Engineer: A tyrosine on a helix of the target, Methyltransferase type 12 from Myxococcota, sits among the strands of a 63-residue minibinder.

The target is: MPPRAARRRPARSIDPSATATSARRASPDAPGRFDAAYYRRHYRGKDRVHSAAEIARLASGVCGLAGWLGVEVRSVLDVGAGTGLWRSWLRRHRPAVAYRSVDVSPYACARYGHELRDISRWRARERFDLVVCHGVLHYLDDRAAARAIDNLGAMCRGLLYLEVITRGDLETVVDLERTDTAMHRRTGAWYRRRLARHFVQVGAGLWAARRAGLPFYELEAARG

The starting binder is: MIKIKIEEIDDELIIFIYRKEEDEKEIESNGEVDVDDILAVIVFKKVGDGYKFFKYTQFKPIN

A model of the two together, with the target as the first chain:
């Protein structure tokens, strides 16, 4: 049984450019990419990246577990929203949920209706019951990724769903033939140290905001 | 100065409209455009042998 996130989810390219053959680089303060090569690697048809059925399964599971853990999801921020599959599911199944989406791709924002924002340099004024951050952080350099994590922490009132590919994932579970690997290769520990300032790790991509004050049974979440 | 960049993605032709400082050469390497400089995007969809206008989205004032 393949891992859900790493084997079926192409990583968003930050900057696959190099000086000779892919000569692009992410700026520390402006890491966005929006050229055709980026979209061909990650959005060769919306269904090839993630099917609506796959996102429906994820969204249903996340929302169900949120309720079980004591988080009523009334608002969602979707960071790196891509083709808008979370919005589509929420409109159909949770129409009362307030939804905001952001992306650094001007094309994705124009085509699918997101706000053009760089999570490493922006945070919303409000907080959200659920923040979804899917395939974003591994394309940011260390300073930008750290800032992004702080911004996610500031905007999250309940739960964060985070998908990020680590160095260990690239060496073990990622299908290198189906995944753009032009990304920063950081350890899981690197991410855990920074996420722990704001969140408690629940598992399966879920992190609980410390400000939510959720009580956990001993085995329900990592001690941290 | 207002510039454009044209890309083709699958069945769509995309025109990026952005602002570039005349003296800002060090930041623009290899044709990459900073997200903060993007003003607007125009999308055309492939129809037969050509393209038809689909959508114009403005992110910042163009003046």
């Amino acid at each position: 049984m393949p891992p859900r996130a790493a084997r079926r989810r192409p990583a968003r390219s930050i900057d696959p450019s190099a000086t000779a053959t892919s000569a692009r680089r992410a700026s520390p303060d402006a890491p966005g990419r929006f050229d055709a090569a980026y979209y061909r690697r990650h959005y060769r048809g919306k269904d090839r990246v993630h099917s609506a059925a796959e996102i429906a399964r994820l969204a249903s599971g996340v929302c169900g577990l949120a309720g079980w853990l004591g988080v009523e999801v009334r608002s969602v921020l979707d960071v790196g929203a891509g083709t808008g599959l979370w919005r589509s599911w929420l409109r159909r199944h949770r129409p009362a949920v307030a939804y905001r989406s952001v992306d650094v791709s001007p094309y994705a924002c124009a085509r699918y209706g997101h706000e053009l924002r760089d999570i490493s340099r922006w945070r919303a004024r409000e907080r959200f019951d659920l923040v979804v951050c899917h395939g974003v952080l591994h394309y940011l350099d260390d300073r930008a990724a750290a800032r992004a994590i702080d911004n996610l922490g500031a905007m999250c009132r309940g739960l964060l769903y985070l998908e990020v590919i680590t160095r260990g994932d690239l060496e073990t579970v990622v299908d290198l033939e189906r995944t753009d690997t032009a990304m920063h290769r950081r350890t899981g520990a690197w991410y855990r140290r920074r996420l722990a300032r704001h969140f408690v790790q629940v598992g399966a991509g879920l992190w609980a905001a410390r400000r939510a004050g959720l009580p956990f049974y001993e085995l329900e979440a990592a001690r941290g | 100065m207002i510039k454009i960049k044209i890309e083709e993605i699958d069945d769509e032709l995309i025109i990026f409209i952005y602002r570039k400082e005349e003296d800002e050469k060090e930041i623009e390497s290899n044709g990459e455009v900073d997200v903060d400089d993007i003003l607007a995007v125009i999308v055309f969809k492939k129809v037969g042998d050509g393209y038809k206008f689909f959508k114009y989205t403005q992110f910042k004032p163009i003046n």

Analyst: All structures and outcomes here are computed rather than measured, with each effect resting on a prediction model's assessment of the interface. The working design changes only when a trial improves on it.

Engineer: The first trial makes T57V and F59L. Binder T57 touches target A110, and loop residue F59 covers target P106, C109, A110 and L116. Would this hurt the predicted grip?

Analyst: Yes, severely. No reliable pose emerges. Leucine may be too small for that hydrophobic patch, but either mutation could be responsible.

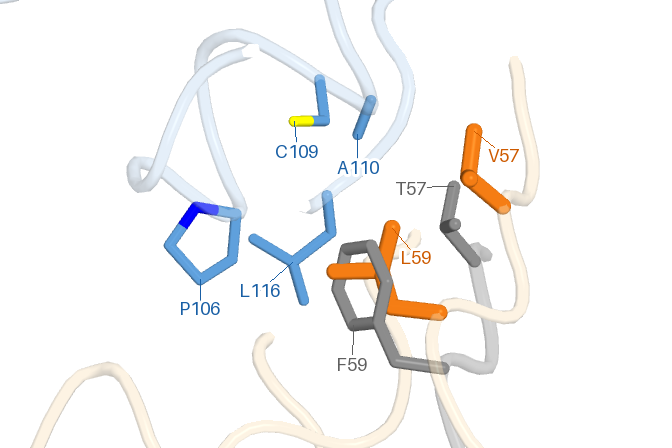
T57V and F59L, old side chains gray and new ones orange, with target P106, C109, A110 and L116 in blue. Each close-up shows one of several predicted models, with close polar atoms joined by dashes; the text counts only contacts that most of the models share.

Engineer: Binder V43, on strand 3, rests against target Y107. What does V43I do to affinity?

Analyst: It raises predicted affinity greatly and enters the working design. Isoleucine keeps Y107 and also reaches target A110 and R111, so its extra carbon probably fills a gap along the helix.

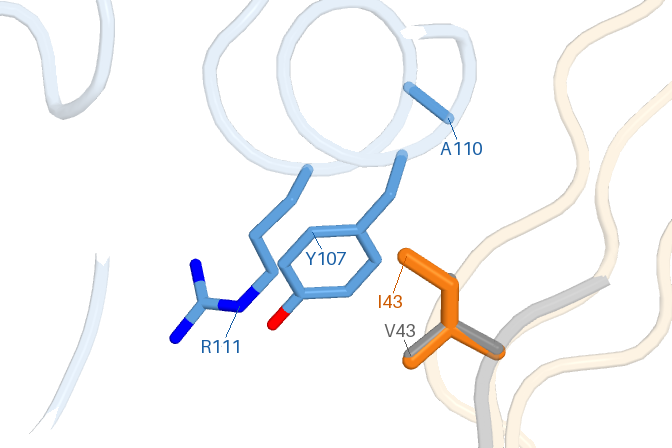
V43I with target Y107, A110 and R111.

Engineer: On strand 1, binder E7 now grazes target A36. Is E7N predicted to be stronger or weaker?

Analyst: Neither, about on par. Asparagine grazes the same residue, suggesting the charge matters little here.

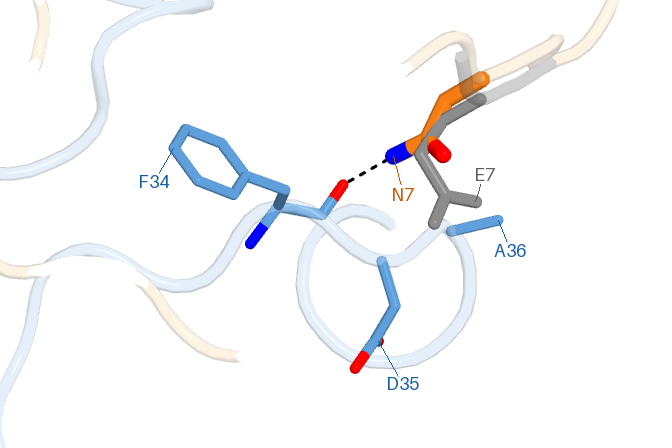
E7N with target F34, D35 and A36.

Engineer: Next come F16Y and E21D. Binder F16, on strand 2, contacts target F34, Y39, P106 and Y107, while E21 has no lasting contact. Would they hurt?

Analyst: No, binding is expected to hold steady. The pose shifts, and tyrosine trades target F34 and Y39 for P31. Keeping a ring against P106 and Y107 may be enough.

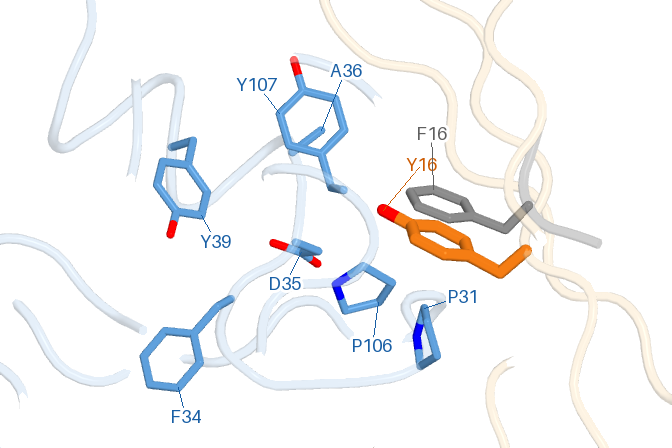
F16Y with target P31, F34, Y39, P106 and Y107.

Engineer: What does F16L at that same position do, paired with F54S? Binder F54, on strand 4, lies against target R111.

Analyst: The pair lowers predicted affinity. Leucine retains only target P106, and serine has no stable partner. Removing either ring could explain the loss.

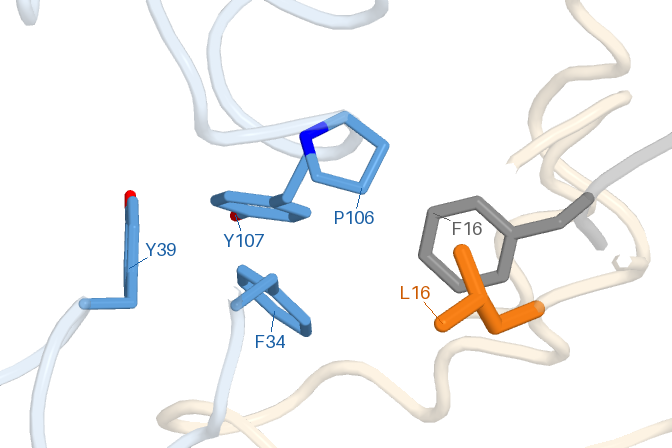
F16L with target F34, Y39, P106 and Y107.

Engineer: F16W enlarges that ring instead, and comes with K55M. Binder K55 touches target A110 and hydrogen-bonds to its backbone. Stronger or weaker?

Analyst: Far weaker in the prediction, with no dependable pose. Tryptophan may crowd the site, though its effect cannot be separated from methionine's.

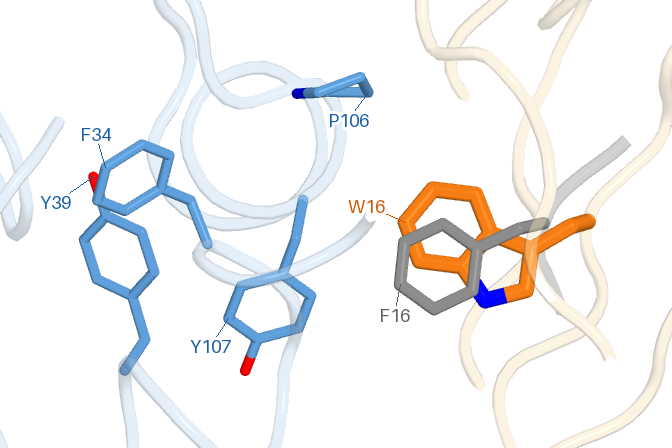
F16W with target F34, Y39, P106 and Y107.

Engineer: Binder E7 skims target A36, and binder Y18, on strand 2, leans on target F34. Would E7R with Y18R loosen the grip?

Analyst: Yes, modelled binding weakens. In a shifted pose, R7 meets target A36, but R18 holds nothing steadily. Losing the aromatic pairing with F34 is one plausible cause.

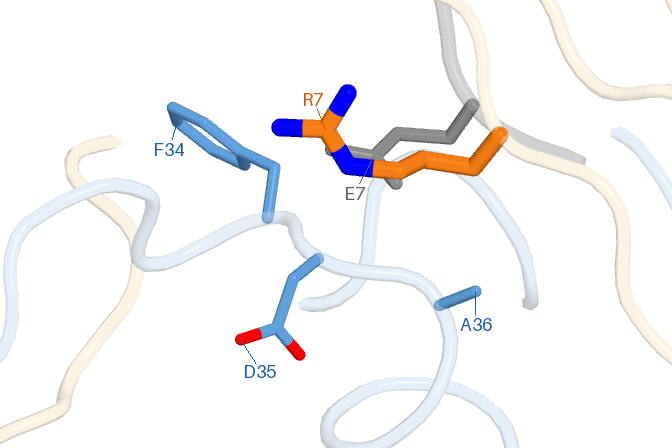
E7R with target F34, D35 and A36.

Engineer: Binder I14, on strand 2, touches target Y107, and loop residue G31 brushes target F34. What do I14V and G31D do?

Analyst: They raise predicted affinity, and both are carried forward. Valine keeps Y107, while aspartate has no regular partner. The pose moves, forming salt bridges from binder K5 to target D35 and binder D10 to target R44. Those may help, but neither mutation can be credited alone.

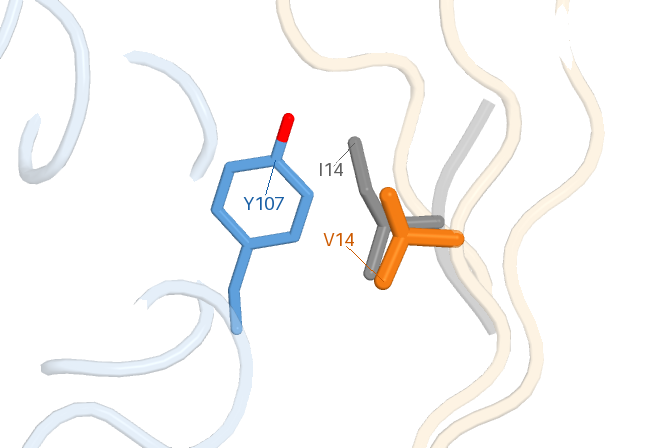
I14V with target Y107.

Engineer: Binder D10 now pairs with target R44, while binder V33 touches target F34 and makes a backbone hydrogen bond to target R33. Is D10G with V33D stronger or weaker?

Analyst: Weaker, by prediction. Both loop positions disengage and the pose shifts. The lost salt bridge or the charge replacing a hydrophobic contact could account for it.

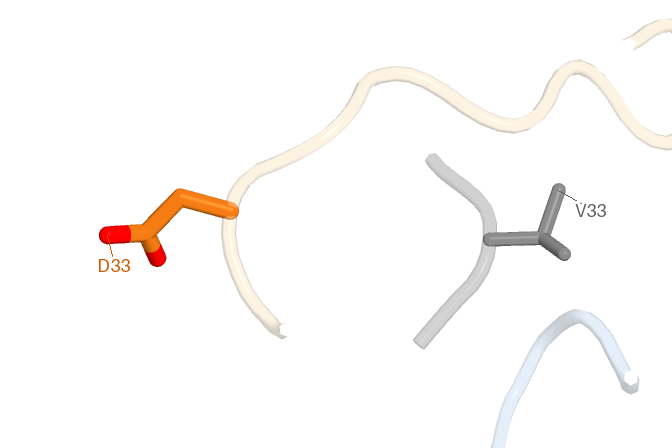
V33D, with the old binder overlaid on the new pose and no target residue near enough to draw.

Engineer: Binder I9, on strand 1, contacts target A36, Y39 and Y107, and binder F59 still covers the patch around target P106. Would I9L with F59D hurt?

Analyst: Yes, predicted binding falls sharply, leaving no trustworthy pose. Burying a carboxylate in that patch is probably costly, although leucine may contribute.

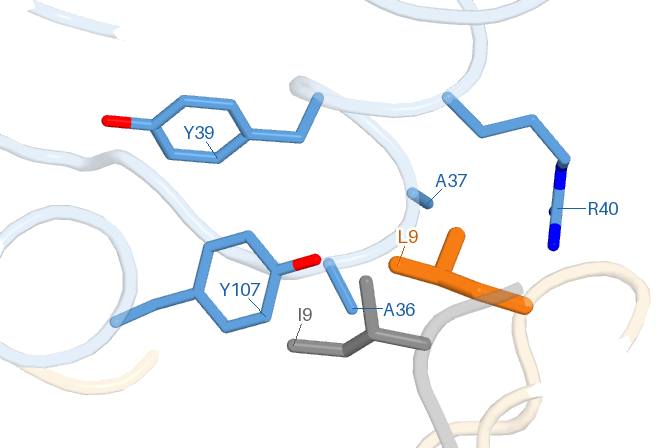
I9L with target A36, Y39 and Y107.

Engineer: Binder E7 now lies against target F34 and D35, and binder Y18 also meets F34. What do E7Y and Y18I do?

Analyst: They lower computed affinity greatly. The binder shifts, with Y7 on target A36 and I18 disengaged. Isoleucine may lack the reach for F34, but this trial does not isolate it.

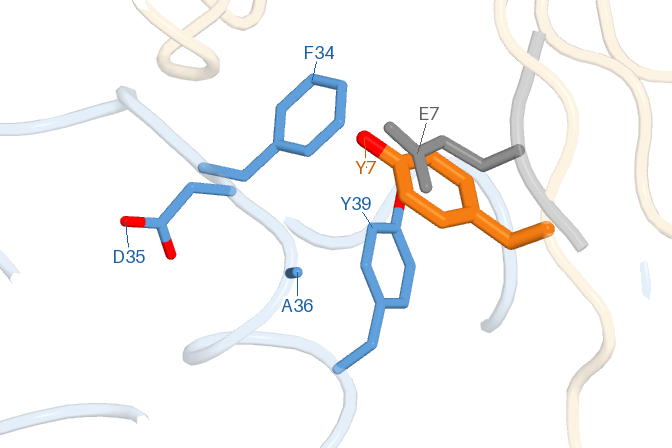
E7Y with target F34, D35, A36 and Y39.

Engineer: Binder V14 and I43 both touch target Y107, with I43 also on target A110 and R111. Is V14N with I43F stronger or weaker?

Analyst: It is predicted to be much weaker, and its placement is uncertain. A polar amide and a bulky ring may each fit poorly where compact hydrophobic side chains sat.

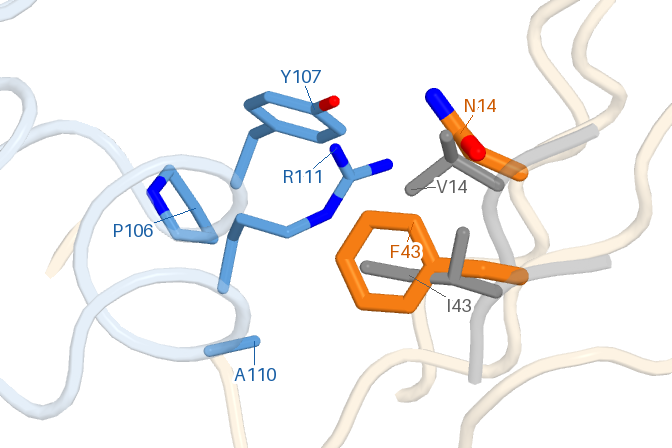
V14N and I43F with target P106, Y107, A110 and R111.

Engineer: Binder E12, on strand 2, hydrogen-bonds to target Y107 and forms a salt bridge with target R111. Binder K55 bonds to the backbone of target A110. Would E12Q with K55M hurt?

Analyst: Yes, the modelled grip is far weaker. The pose shifts, Q12 keeps the Y107 bond without the salt bridge, and M55 rests on R111 without the backbone bond. Either missing polar contact could matter.

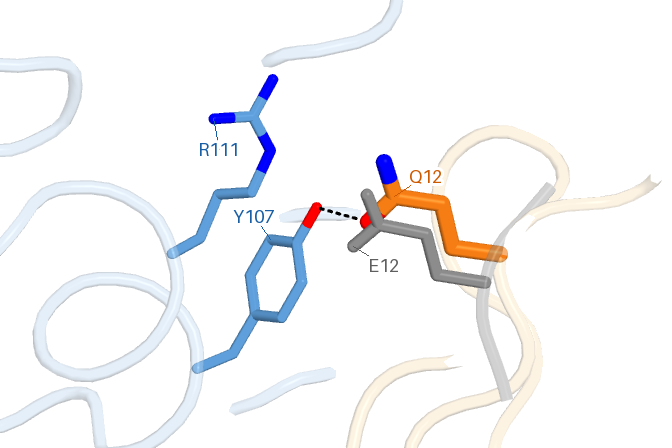
E12Q with target Y107 and R111.

Engineer: Binder K60 sits in a loop without a consistent target contact. What does K60R do?

Analyst: Nothing meaningful; predicted affinity holds steady. Arginine keeps the charge and also finds no partner, which probably explains it.

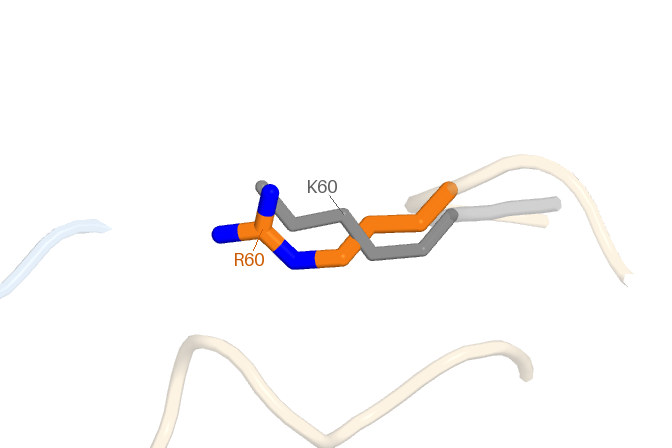
K60R, with no target residue near enough to draw.

Engineer: Y18F removes only the hydroxyl from the binder ring touching target F34. Stronger or weaker?

Analyst: Weaker in the model. Phenylalanine loses that contact and the pose shifts. A ring alone seems insufficient, though the contacts do not reveal the hydroxyl's role.

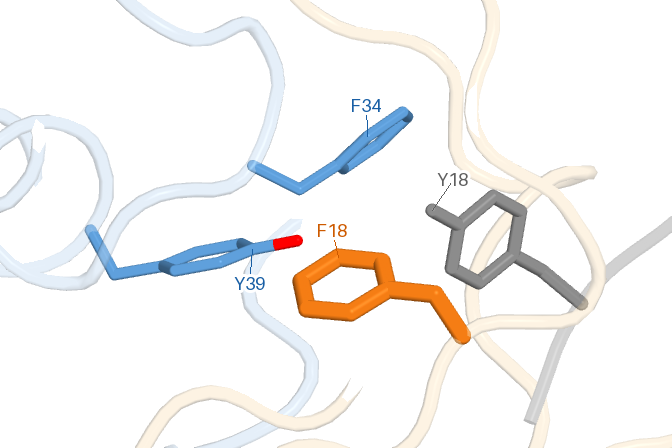
Y18F with target F34 and Y39.

Engineer: Binder F16 now touches target F34, P106 and Y107, and loop residue N30 just reaches target A30. Would F16Y with N30I hurt?

Analyst: No, predicted binding improves, and both join the working design. In a shifted pose, Y16 keeps target P106 and Y107, and I30 brushes P106. F16Y made little difference alongside E21D, which hints at N30I, but the background has changed. Several contacts with target F34 disappear, so the gain has no clear explanation.

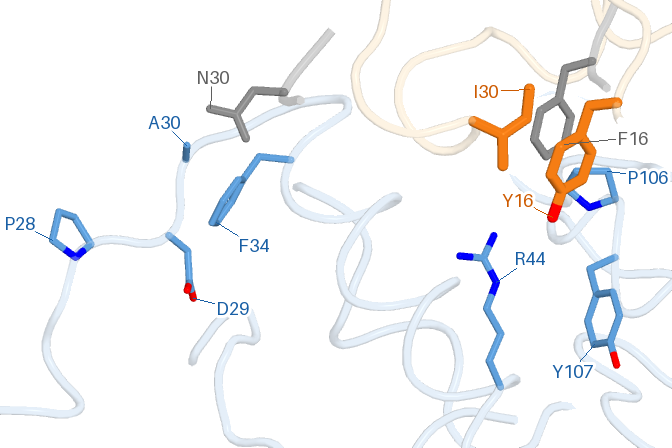
F16Y and N30I with target A30, F34, P106 and Y107.

Engineer: Binder I9 now rests on target Y107, and binder D31 grazes target R33. What do I9V and D31N do?

Analyst: Expected affinity stays about level, so neither is kept. V9 moves to target A37 and R40. N31 touches target R33 and F34 and hydrogen-bonds to the backbone of F34 and D35. These gains may simply offset leaving Y107.

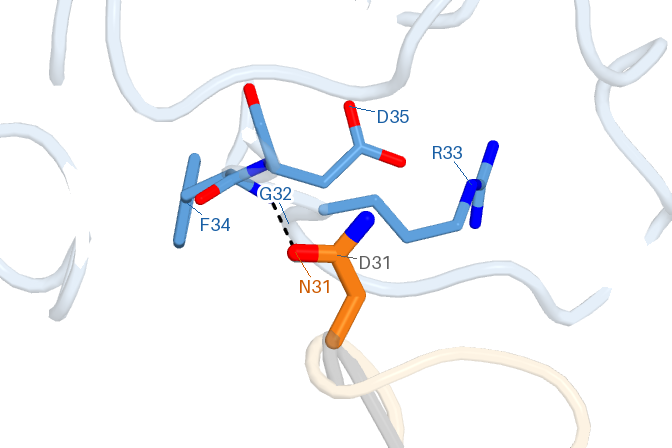
D31N with target G32, R33, F34 and D35, the old binder overlaid on the new pose.

Engineer: Binder V14 contacts target Y107, and binder V33 has its backbone bond to target R33. Is V14F with V33W stronger or weaker?

Analyst: Much weaker, as modelled. F14 reaches target Y107 and R111, but W33 loses contact. The pose shifts, and binder E12 and I43 lose their hold on Y107, suggesting that the added bulk displaces them.

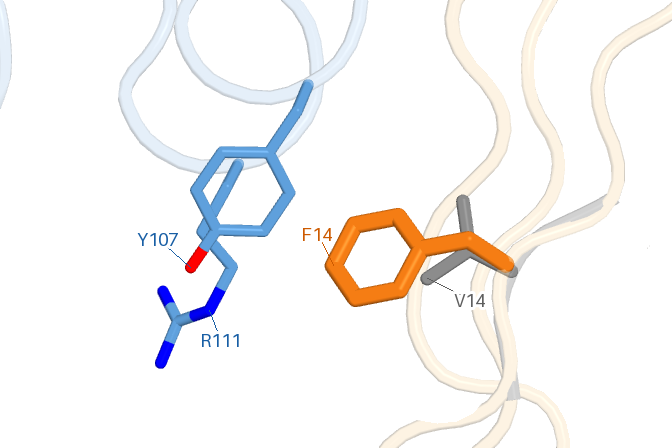
V14F with target Y107 and R111, the old binder overlaid on the new pose.

Engineer: Which design ranks highest overall?

Analyst: The one carrying I14V, F16Y, N30I, G31D and V43I. It is predicted to bind far better than the start, with a confidently modelled interface.

Its sequence is: MIKIKIEEIDDELVIYIYRKEEDEKEIESIDEVDVDDILAVIIFKKVGDGYKFFKYTQFKPIN

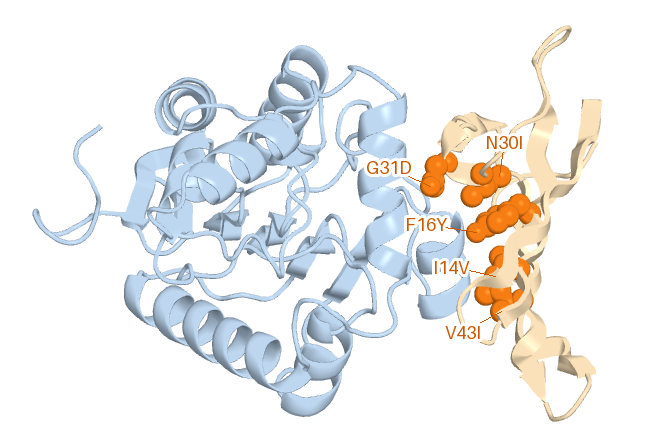
The final complex, target pale blue and binder pale orange, with side chains that differ from the start as orange spheres.

Engineer: What does this target want from a binder?

Analyst: The predictions favor close hydrophobic coverage of the target helix around P106, Y107 and A110. On the binder, that means isoleucine at 43, the clearest single gain, a compact aliphatic residue at 14, phenylalanine or tyrosine at 16, and probably phenylalanine at 54 and 59. Binder V35, I38 and V41 extend this surface, though no trial varies them.

Around that core, the favored design pairs binder E12 with target Y107 and R111, binder K55 with the backbone of target A110, and binder D34 and D36 with target R121. It also keeps binder V33 and Y18, although Y18 ends up without a steady contact.

The predictions disfavor large rings at binder 14 and 43, tryptophan at 16, charge at 59 and neutralizing 12 or 55. Those cautions come from paired mutations, so each position's share remains uncertain.